# Mutating a nanobody against excinuclease ABC subunit C

The target, excinuclease ABC subunit C from Bacteroidota (possibly a single domain of it): MFSTYIIYSQTADKYYVGSSSNPEDRLKKHRNKNKGFTNQASDWEFVFQKSFEDKSHALSYEREIKSWKSRKKIEKLIVESAKISG

The starting binder, a 115-residue nanobody: QVQLQESGGGLVQAGGSLRLSCAASGSISNITLLTWYRQAPGKQREWVATMINERFSLYASSVEGRFTLSRDNAKNTVYLQMNSLKPEDTAVYYCNLLQNFRDYWGQGTQVTVSS

Co-folded model of the target and the binder:
């Protein structure tokens, strides 16, 4: 199982989109200010996850979300996921 | 690890206002994704509003313009200000917090709007 996930940092006021077989471990690494985009902050919080049976589908979905280049579309995706979960 | 407590419900006449609170305690990181739902008797639970961050909130069309989310980070509390209440707003209101891939729910608070 692979998941596409979105995290948000209040300190940076930014979203990050990634994929992983273990999103919880990835979140811990993001909070430890590793290299790359997420080293801007340590207060990353999980706000979205979608699981897939294989890695290629998760990576495709990640690329689709990144291709939007739109914070508002990301925020709408997150809220739509919350509606379905409720 | 995380506990949510709703408060502020009650009986109010149509046209009135209430402010609901959702206070988070326990092993809290920053409140980032908090959602209000409501459930009237005999109906499915429905989404009311979601706050992602201090500047982005989204509302169900039935409450947009009347309900407003806000937060107090020092108290780990999110507020739902409900104005111009209608009898159709009568429901038990629940808050939900998504944190570390887990959903946390409060017990609910009753809102009753009389005509």
């Amino acid at each position: 199982m692979f998941s596409t996930y979105i995290i948000y940092s209040q300190t940076a006021d930014k979203y990050y989109v990634g994929s992983s077989s273990n999103p919880e471990d990835r979140l811990k690494k993001h909070r430890n200010k590793n290299k790359g985009f997420t080293n801007q902050a340590s207060d990353w919080e999980f706000v979205f996850q979608k699981s897939f049976e294989d890695k290629s589908h998760a990576l495709s979905y990640e690329r689709e979300i990144k291709s939007w280049k739109s914070r508002k579309k990301i925020e709408k995706l997150i809220v739509e996921s919350a509606k379905i979960s409720g | 690890q995380v506990q949510l407590q709703e408060s502020g419900g009650g009986l109010v006449q149509a046209g009135g206002s209430l402010r609901l609170s959702c206070a988070a305690s326990g092993s809290i990181s920053n409140i980032t994704l908090l959602t209000w739902y409501r459930q009237a008797p005999g109906k499915q639970r429905e989404w009311v509003a979601t706050m992602i961050n201090e500047r982005f909130s989204l509302y169900a069309s039935s409450v947009e313009g009347r309900f407003t989310l806000s937060r107090d980070n020092a108290k780990n509390t999110v507020y739902l200000q409900m104005n111009s209440l209608k009898p159709e707003d009568t429901a038990v209101y629940y808050c939900n917090l998504l944190q570390n891939f887990r959903d946390y729910w409060g017990q609910g608070t009753q809102v009753t709007v009389s005509s």

The site spans two main surfaces of the target. Its strands present Tyr8, Asp13, Tyr15, Glu45, Phe46 and Val47, while a helical stretch presents Glu75, Ile78, Val79, Ala82 and Lys83. The nanobody meets them with its framework and its three binding loops, CDR1, CDR2 and CDR3. Residues are numbered sequentially along each chain, not by an antibody scheme.

All structures and binding changes here come from computation, with nothing measured in a lab. Each variant is made from the best design so far and compared with it, and every mutated residue is the binder's.

1. Is this binder improved by Asn30→Tyr/Asn53→Leu? Asn30 in CDR1 hydrogen-bonds to target Asp43, and Asn53 in CDR2 rests on target Tyr8 and hydrogen-bonds to Tyr15 and Glu75. It appears not; predicted binding worsens. No reliable pose emerges. Replacing two small amides with more hydrophobic groups may suit these polar surroundings poorly, but neither mutation can be singled out.

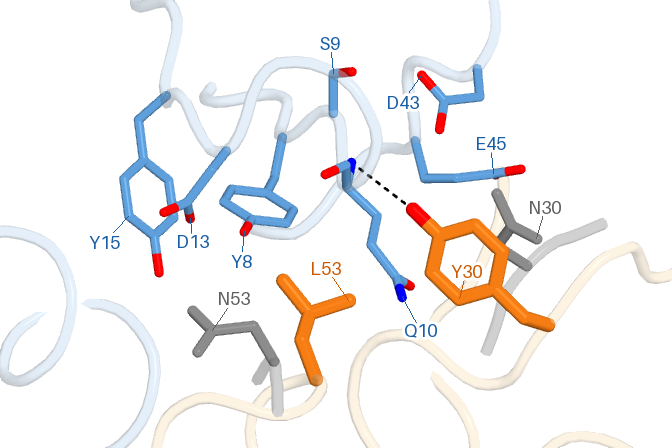
Asn53→Leu and Asn30→Tyr near target Tyr8, Tyr15 and Asp43, with old side chains gray, new ones orange and target residues blue. Throughout, dashed lines are the polar contacts of just the one model drawn; the description keeps to bonds found in a majority of the models.

2. Does Asn30→Arg/Phe56→Val give a stronger binder, a weaker one or no change? Asn30 bonds to target Asp43, and Phe56 in CDR2 lies against target Glu75. The prediction is no change. Arg30 only grazes the target, and Val56 keeps the Glu75 contact. Binder Asn53 and Asn100 each lose a hydrogen bond, while binder Glu54 settles against target Gln10. Neither the Asp43 bond nor the ring at 56 seems essential.

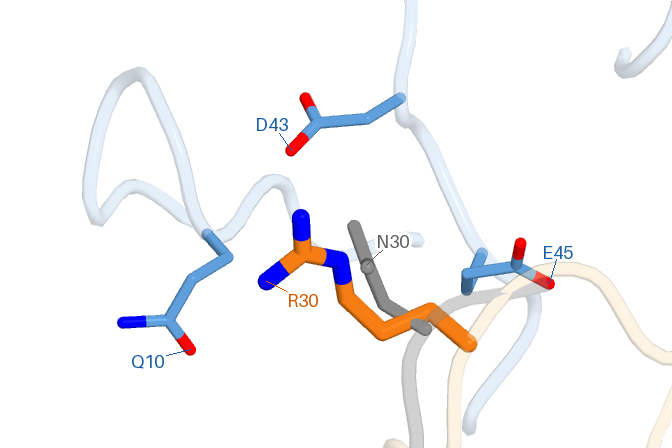
Asn30→Arg beside target Gln10, Asp43 and Glu45.

3. In CDR1, Ser29 hydrogen-bonds to target Glu45, Asn30 bonds to Asp43, and Thr32 sits against Tyr8 and Glu45. Does Ser29→Gly/Asn30→Tyr/Thr32→Arg weaken binding? Yes, the predicted loss is large. The complex cannot be modelled with confidence. Two bulky residues and a flexible glycine may disturb the loop's fit on the target's strands.

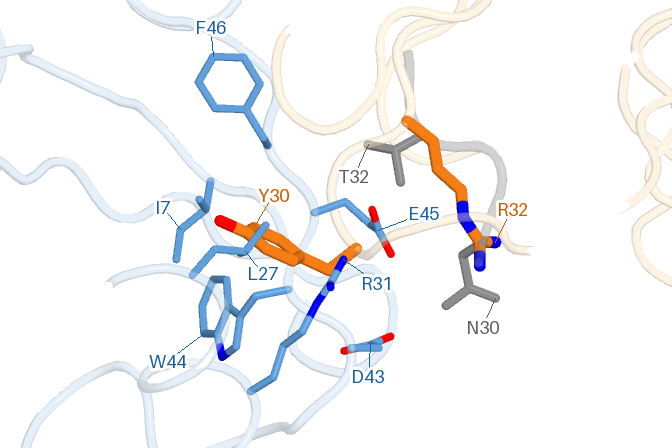
Thr32→Arg and Asn30→Tyr, laid onto the earlier design's pose, near target Arg31, Asp43 and Glu45.

4. What's the verdict on Arg55→Lys, at a CDR2 residue that forms a salt bridge with target Asp13? Predicted binding shows no real change. Lysine keeps the charge but finds no steady partner, and binder Asn53 loses its bond to target Glu75. The salt bridge probably adds little, as is common for ion pairs exposed to water.

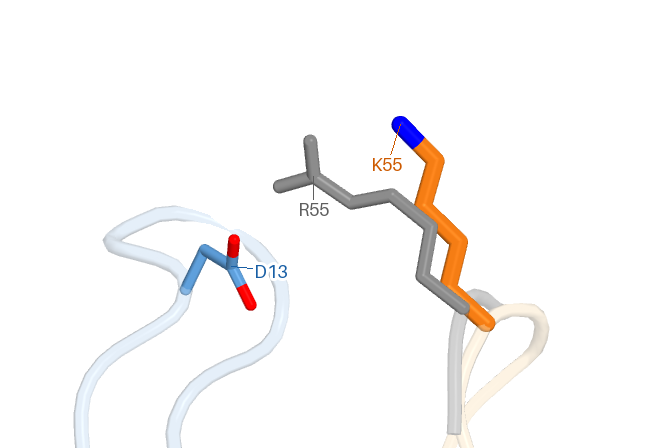
Arg55→Lys beside target Asp13.

5. Leu98 in CDR3 packs against target Phe46 and Val47. Is the binder improved by Leu98→Phe? It appears not; predicted binding stays about level. The ring covers the same two residues, so this hydrophobic patch seems to accept either side chain. CDR1 gains contacts with target Gln10, while binder Thr32 and Asn100 each give one up.

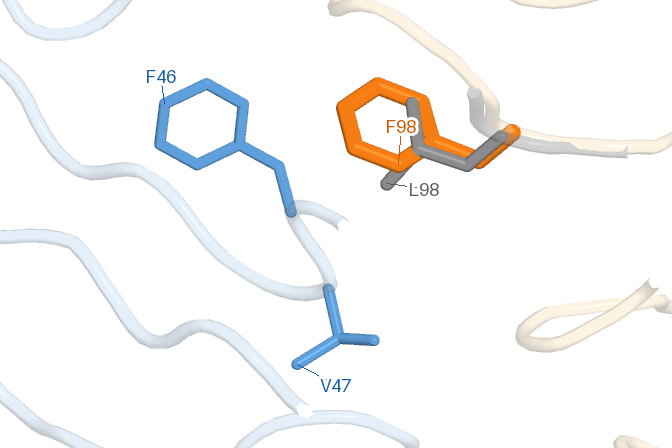
Leu98→Phe beside target Phe46 and Val47.

6. Where does Thr50→Val/Ile52→His belong: stronger, weaker or unchanged? Both positions are in CDR2, where Thr50 touches target Val79 and Ile52 nestles among Tyr15, Glu75, Ile78 and Val79. The variant is predicted to be weaker, and its pose is uncertain. A polar ring in the largely hydrophobic niche of Ile52 is a plausible cause, though Val50 may contribute.

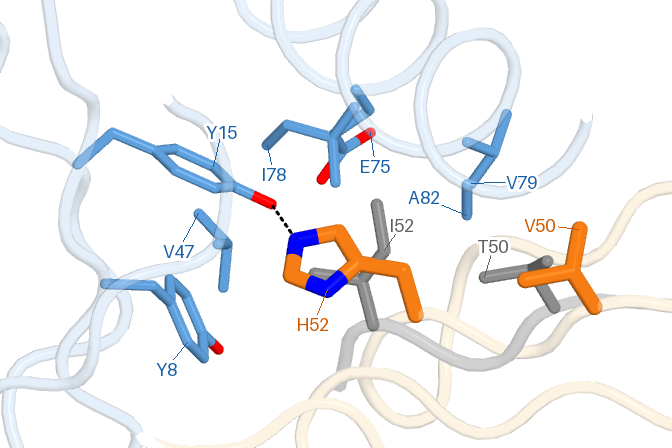
Ile52→His and Thr50→Val near target Tyr15, Glu75, Ile78 and Val79.

7. Does Thr32→Phe/Leu33→Tyr/Ile52→Val weaken binding? Thr32 contacts target Tyr8 and Glu45, its neighbor Leu33 contacts Val47 and Ile78, and Ile52 reaches Tyr15 and the helix. Yes, predicted binding falls sharply, and no dependable pose is found. Enlarging two central side chains while shortening a third probably spoils the fit where strands and helix meet.

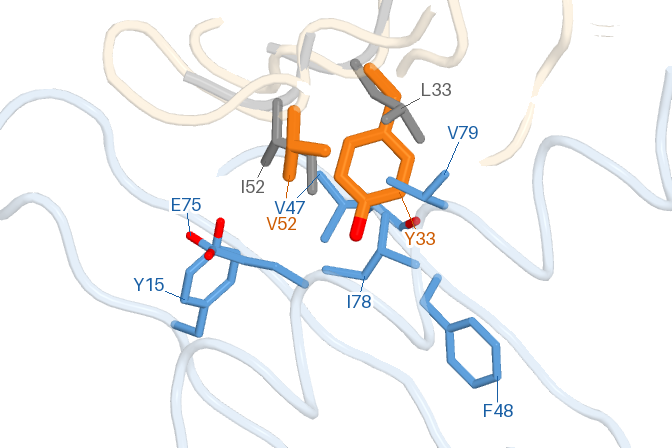
Ile52→Val and Leu33→Tyr, laid onto the earlier design's pose, near target Tyr15, Val47 and Ile78.

8. How does Ser29→Gln fare, given that the serine hydrogen-bonds to target Glu45? The expected effect on binding is negligible. The longer glutamine makes no lasting contact, which suggests that this hydrogen bond is dispensable.

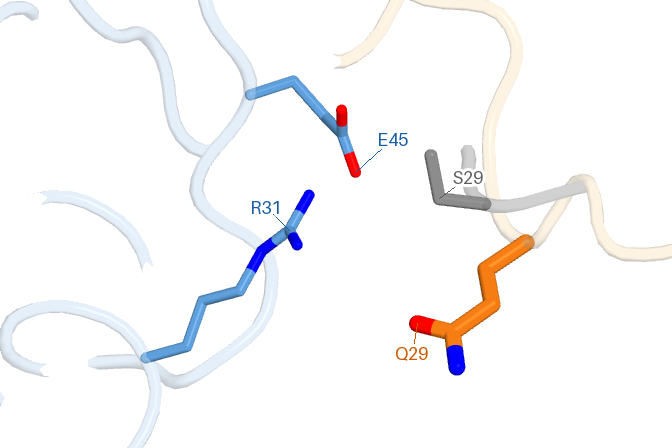
Ser29→Gln near target Arg31 and Glu45.

9. Is the binder improved by Phe56→Arg, where the ring lies against target Glu75? It appears not; predicted binding becomes much worse, with no trustworthy pose. An acidic neighbor might seem to invite arginine, but target Val79 and positively charged Arg71 are also nearby. Since valine was tolerated in variant 2, this position probably prefers a nonpolar side chain.

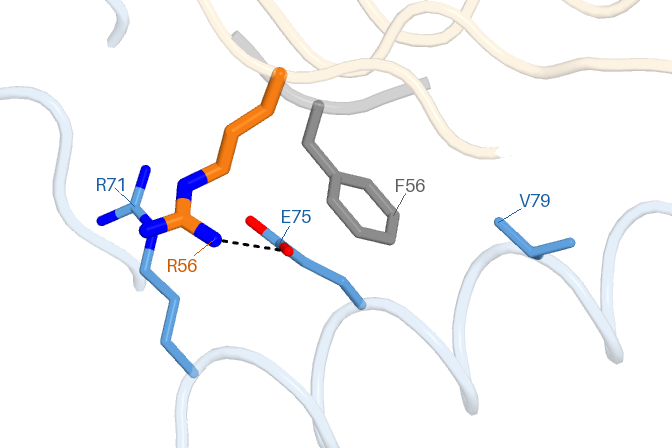
Phe56→Arg near target Arg71, Glu75 and Val79.

10. Is Ser29→Asn/Leu98→Ile/Phe101→His stronger, weaker or the same? Ser29 bonds to target Glu45. In CDR3, Leu98 covers target Phe46 and Val47, and Phe101 meets Pro23, Glu24 and Phe46. The variant is computed to be weaker, with an unresolved pose. Position 29 has already tolerated a change, so altered branching at 98 or added polarity at 101 is the likelier cause.

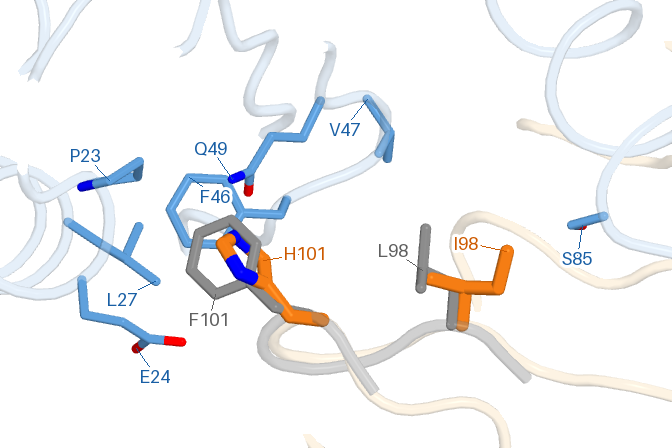
Phe101→His and Leu98→Ile near target Pro23, Glu24, Phe46 and Val47.

11. Glu54 in CDR2 only brushes target Gln10. Does Glu54→Tyr weaken binding? Yes, according to the prediction, and the binder can no longer be placed reliably. So faint an original contact does not explain the loss; the loop's own shape may be affected.

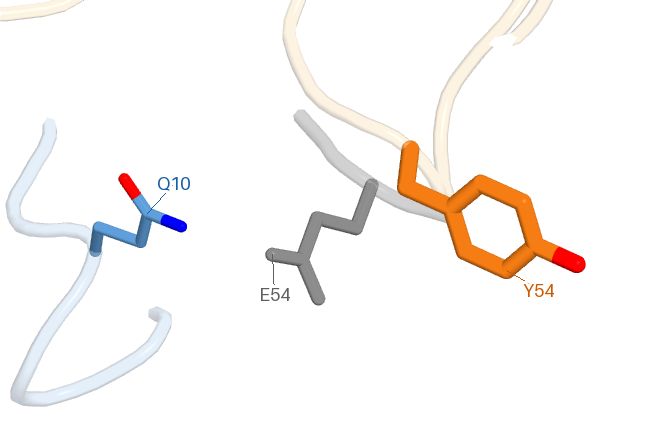
Glu54→Tyr beside target Gln10.

12. What's the verdict on Leu58→Glu, at a CDR2 residue that leans on target Val79? It is highly favorable, with much stronger predicted binding. Glu58 keeps the Val79 contact and adds packing and a salt bridge with target Lys76, although binder Asn53 loses its bond to Glu75. An acid likely suits this part of the helix, flanked by target Lys76 and Lys83. The mutation is carried forward.

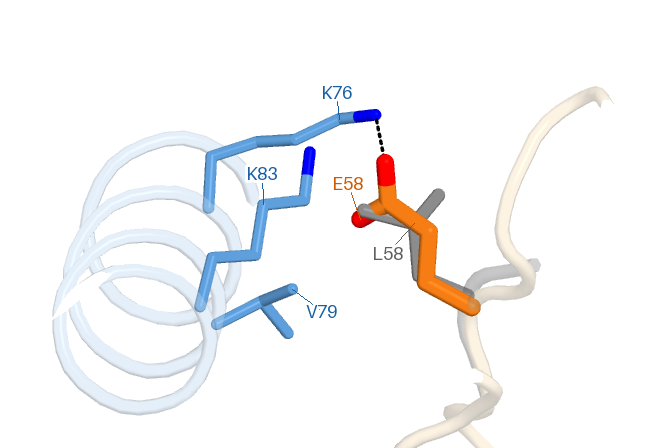
Leu58→Glu near target Lys76, Val79 and Lys83.

13. Phe101 now touches target Pro23, Glu24, Leu27 and Phe46. Is the binder improved by Phe101→Leu? It appears so; predicted binding strengthens. Leucine keeps Pro23 and Phe46 and trades the other two for Gln49, perhaps fitting more easily while staying nonpolar. The bond from binder Asn30 to target Asp43 disappears, as do the contacts of Glu58 with Lys76, so that salt bridge may not be the whole explanation for variant 12. Leu101 is kept.

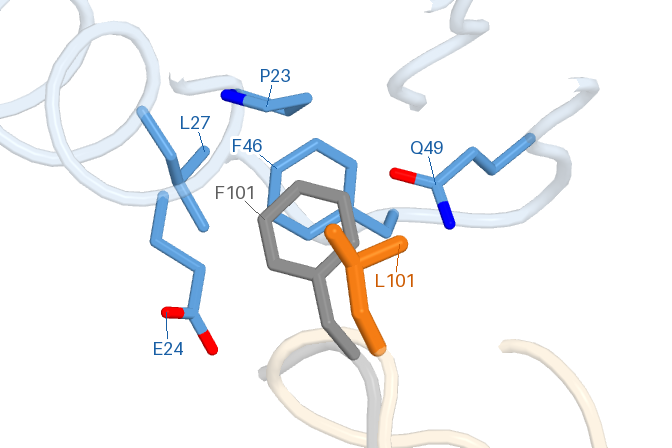
Phe101→Leu near target Pro23, Phe46 and Gln49.

14. Would you sort Asn30→Ser/Leu98→Phe/Gln99→His as stronger, weaker or unchanged? At this stage Asn30 grazes target Asp43 and Glu45, Leu98 packs only against Val47, and Gln99 in CDR3 has no steady contact. The prediction is a stronger binder, and all three mutations are kept. Phe98 spans target Phe46 and Val47, while Ser30 and His99 just brush Glu45. Binder Ser29 and Thr32 lose their contacts, and Arg55 packs against target Asp13. Better coverage of the strand may help, but Phe98 alone was neutral in variant 5, so the credit stays with the group.

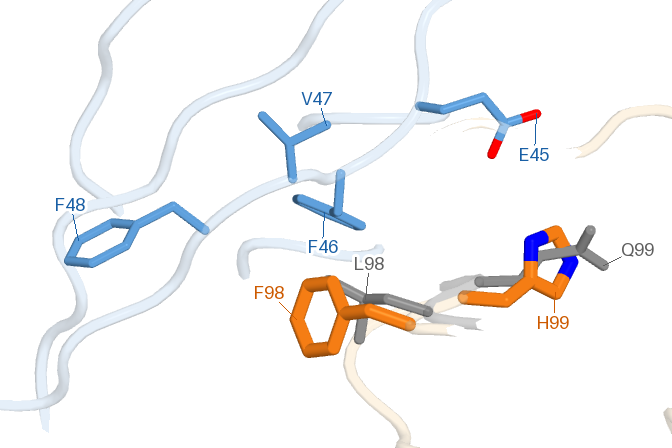
Leu98→Phe and Gln99→His near target Glu45, Phe46, Val47 and Phe48.

15. Leu33 bridges target Val47 and Ile78. Does Leu33→Tyr weaken binding? Yes, the modelled binding is weaker. Yet tyrosine keeps both contacts, adds target Ala82 and hydrogen-bonds to the backbone of Ile78. Binder Trp47 and Ile52 also gain contacts, while Arg55 stops packing against target Asp13. These changes do not readily explain the loss. The ring may be too bulky here, which would also fit variant 7.

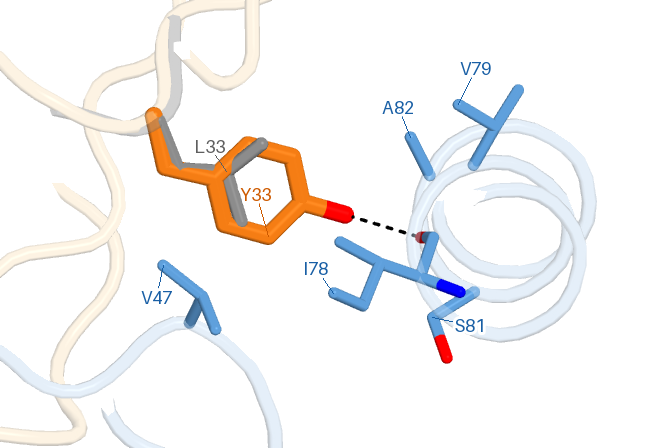
Leu33→Tyr near target Val47, Ile78 and Ala82.

16. What's the verdict on Thr35→Val/Phe98→Val? Thr35 in CDR1 hardly reaches target Ala82, whereas Phe98 lies on Phe46 and Val47. It is very unfavorable, with far weaker predicted binding. Val35 packs against Ala82 and other CDR1 contacts form, but Val98 only skims target Glu45 and Phe46. Uncovering the hydrophobic strand is the likely cost, though Val35 is not tested separately.

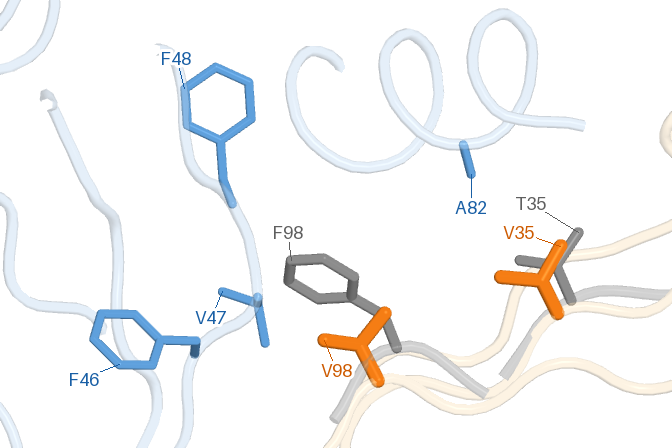
Phe98→Val and Thr35→Val near target Phe46, Val47 and Ala82.

17. Is the binder improved by Asn53→Gly/Asn100→Gly? Asn53 now just rests on target Tyr8, and Asn100 in CDR3 loosely touches Glu24, Leu27, Arg31, Glu45 and Phe46. It appears so; predicted binding improves, and both glycines are carried forward. The Gly100 backbone hydrogen-bonds to target Glu45. Gly53 makes little contact, but binder Thr32 regains target Tyr8 and Glu45, and binder Ile52 trades Glu75 for Tyr8. Removing the side chains may let the loops settle better, though either glycine could be responsible.

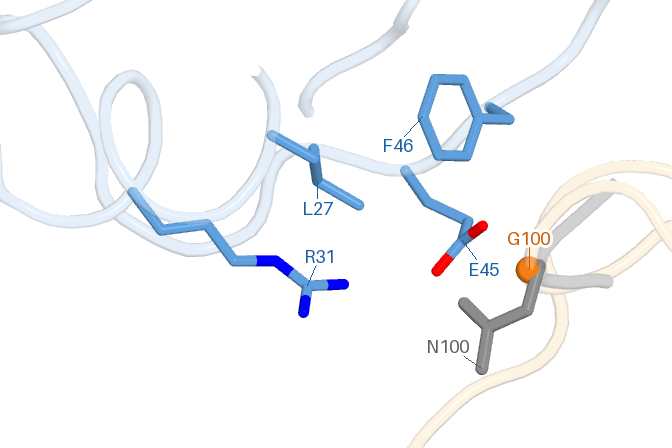
Asn100→Gly near target Leu27, Arg31, Glu45 and Phe46.

18. His99 now packs against and hydrogen-bonds to target Glu45, which also bonds to the Gly100 backbone. Is His99→Leu/Gly100→Asn stronger, weaker or unchanged? Predicted binding is essentially unchanged, so the mutations are not kept. Both new residues touch the target only lightly, but binder Ser29 and Ser30 take up hydrogen bonds to Glu45. That acid seems able to find partners in either loop.

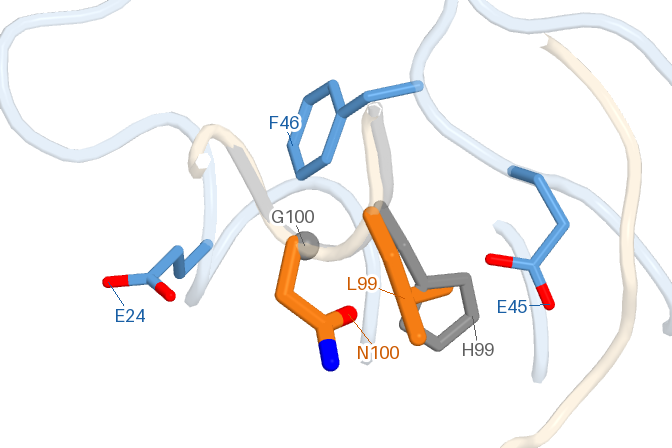
Gly100→Asn and His99→Leu near target Glu24, Glu45 and Phe46.

The best design overall is variant 17, which carries Asn30→Ser/Asn53→Gly/Leu58→Glu/Leu98→Phe/Gln99→His/Asn100→Gly/Phe101→Leu. Its interface is modelled with confidence, and it is predicted to bind far better than the starting nanobody.

Its sequence: QVQLQESGGGLVQAGGSLRLSCAASGSISSITLLTWYRQAPGKQREWVATMIGERFSEYASSVEGRFTLSRDNAKNTVYLQMNSLKPEDTAVYYCNLFHGLRDYWGQGTQVTVSS

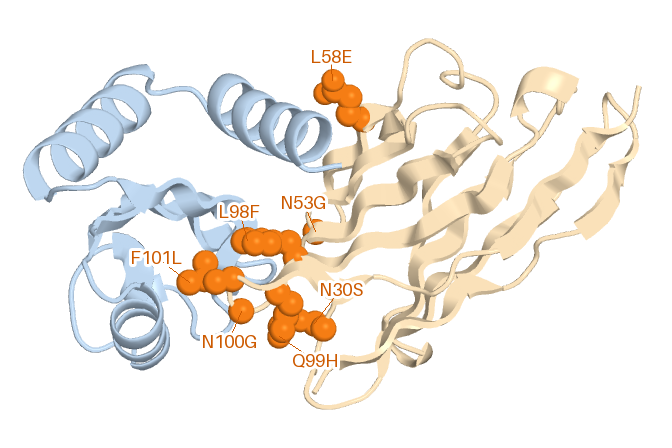
The final complex, with the target pale blue, the binder pale orange and side chains that differ from the start as orange spheres.

For this target, the predictions favor well-fitted nonpolar side chains at the center of the interface. Binder Leu33 covers target Val47 and Ile78, and binder Ile52 covers Tyr8, Tyr15 and Ile78. Position 98 does well with leucine or phenylalanine over target Phe46 and Val47, position 101 with leucine against Pro23 and Phe46, and position 56 with a nonpolar group beside Glu75 and Val79. Framework Tyr37, Arg45 and Trp47 also meet the target between Val79 and Gly86, but their importance is untested.

Around this core, the clearest predicted gain comes from glutamate at binder position 58, near the helix's lysines. Glycines at 53 and 100 are favored as a pair. Target Glu45 accepts hydrogen bonds from CDR1 or CDR3, and individual polar contacts at binder positions 29, 30 and 55 look expendable.

The predictions argue against arginine at 56 and tyrosine at 33 or 54. Less certainly, because they appear only in combinations, they also disfavor bulky residues at 32, tyrosine at 30, histidine at 52 or 101, and valine or isoleucine at 98.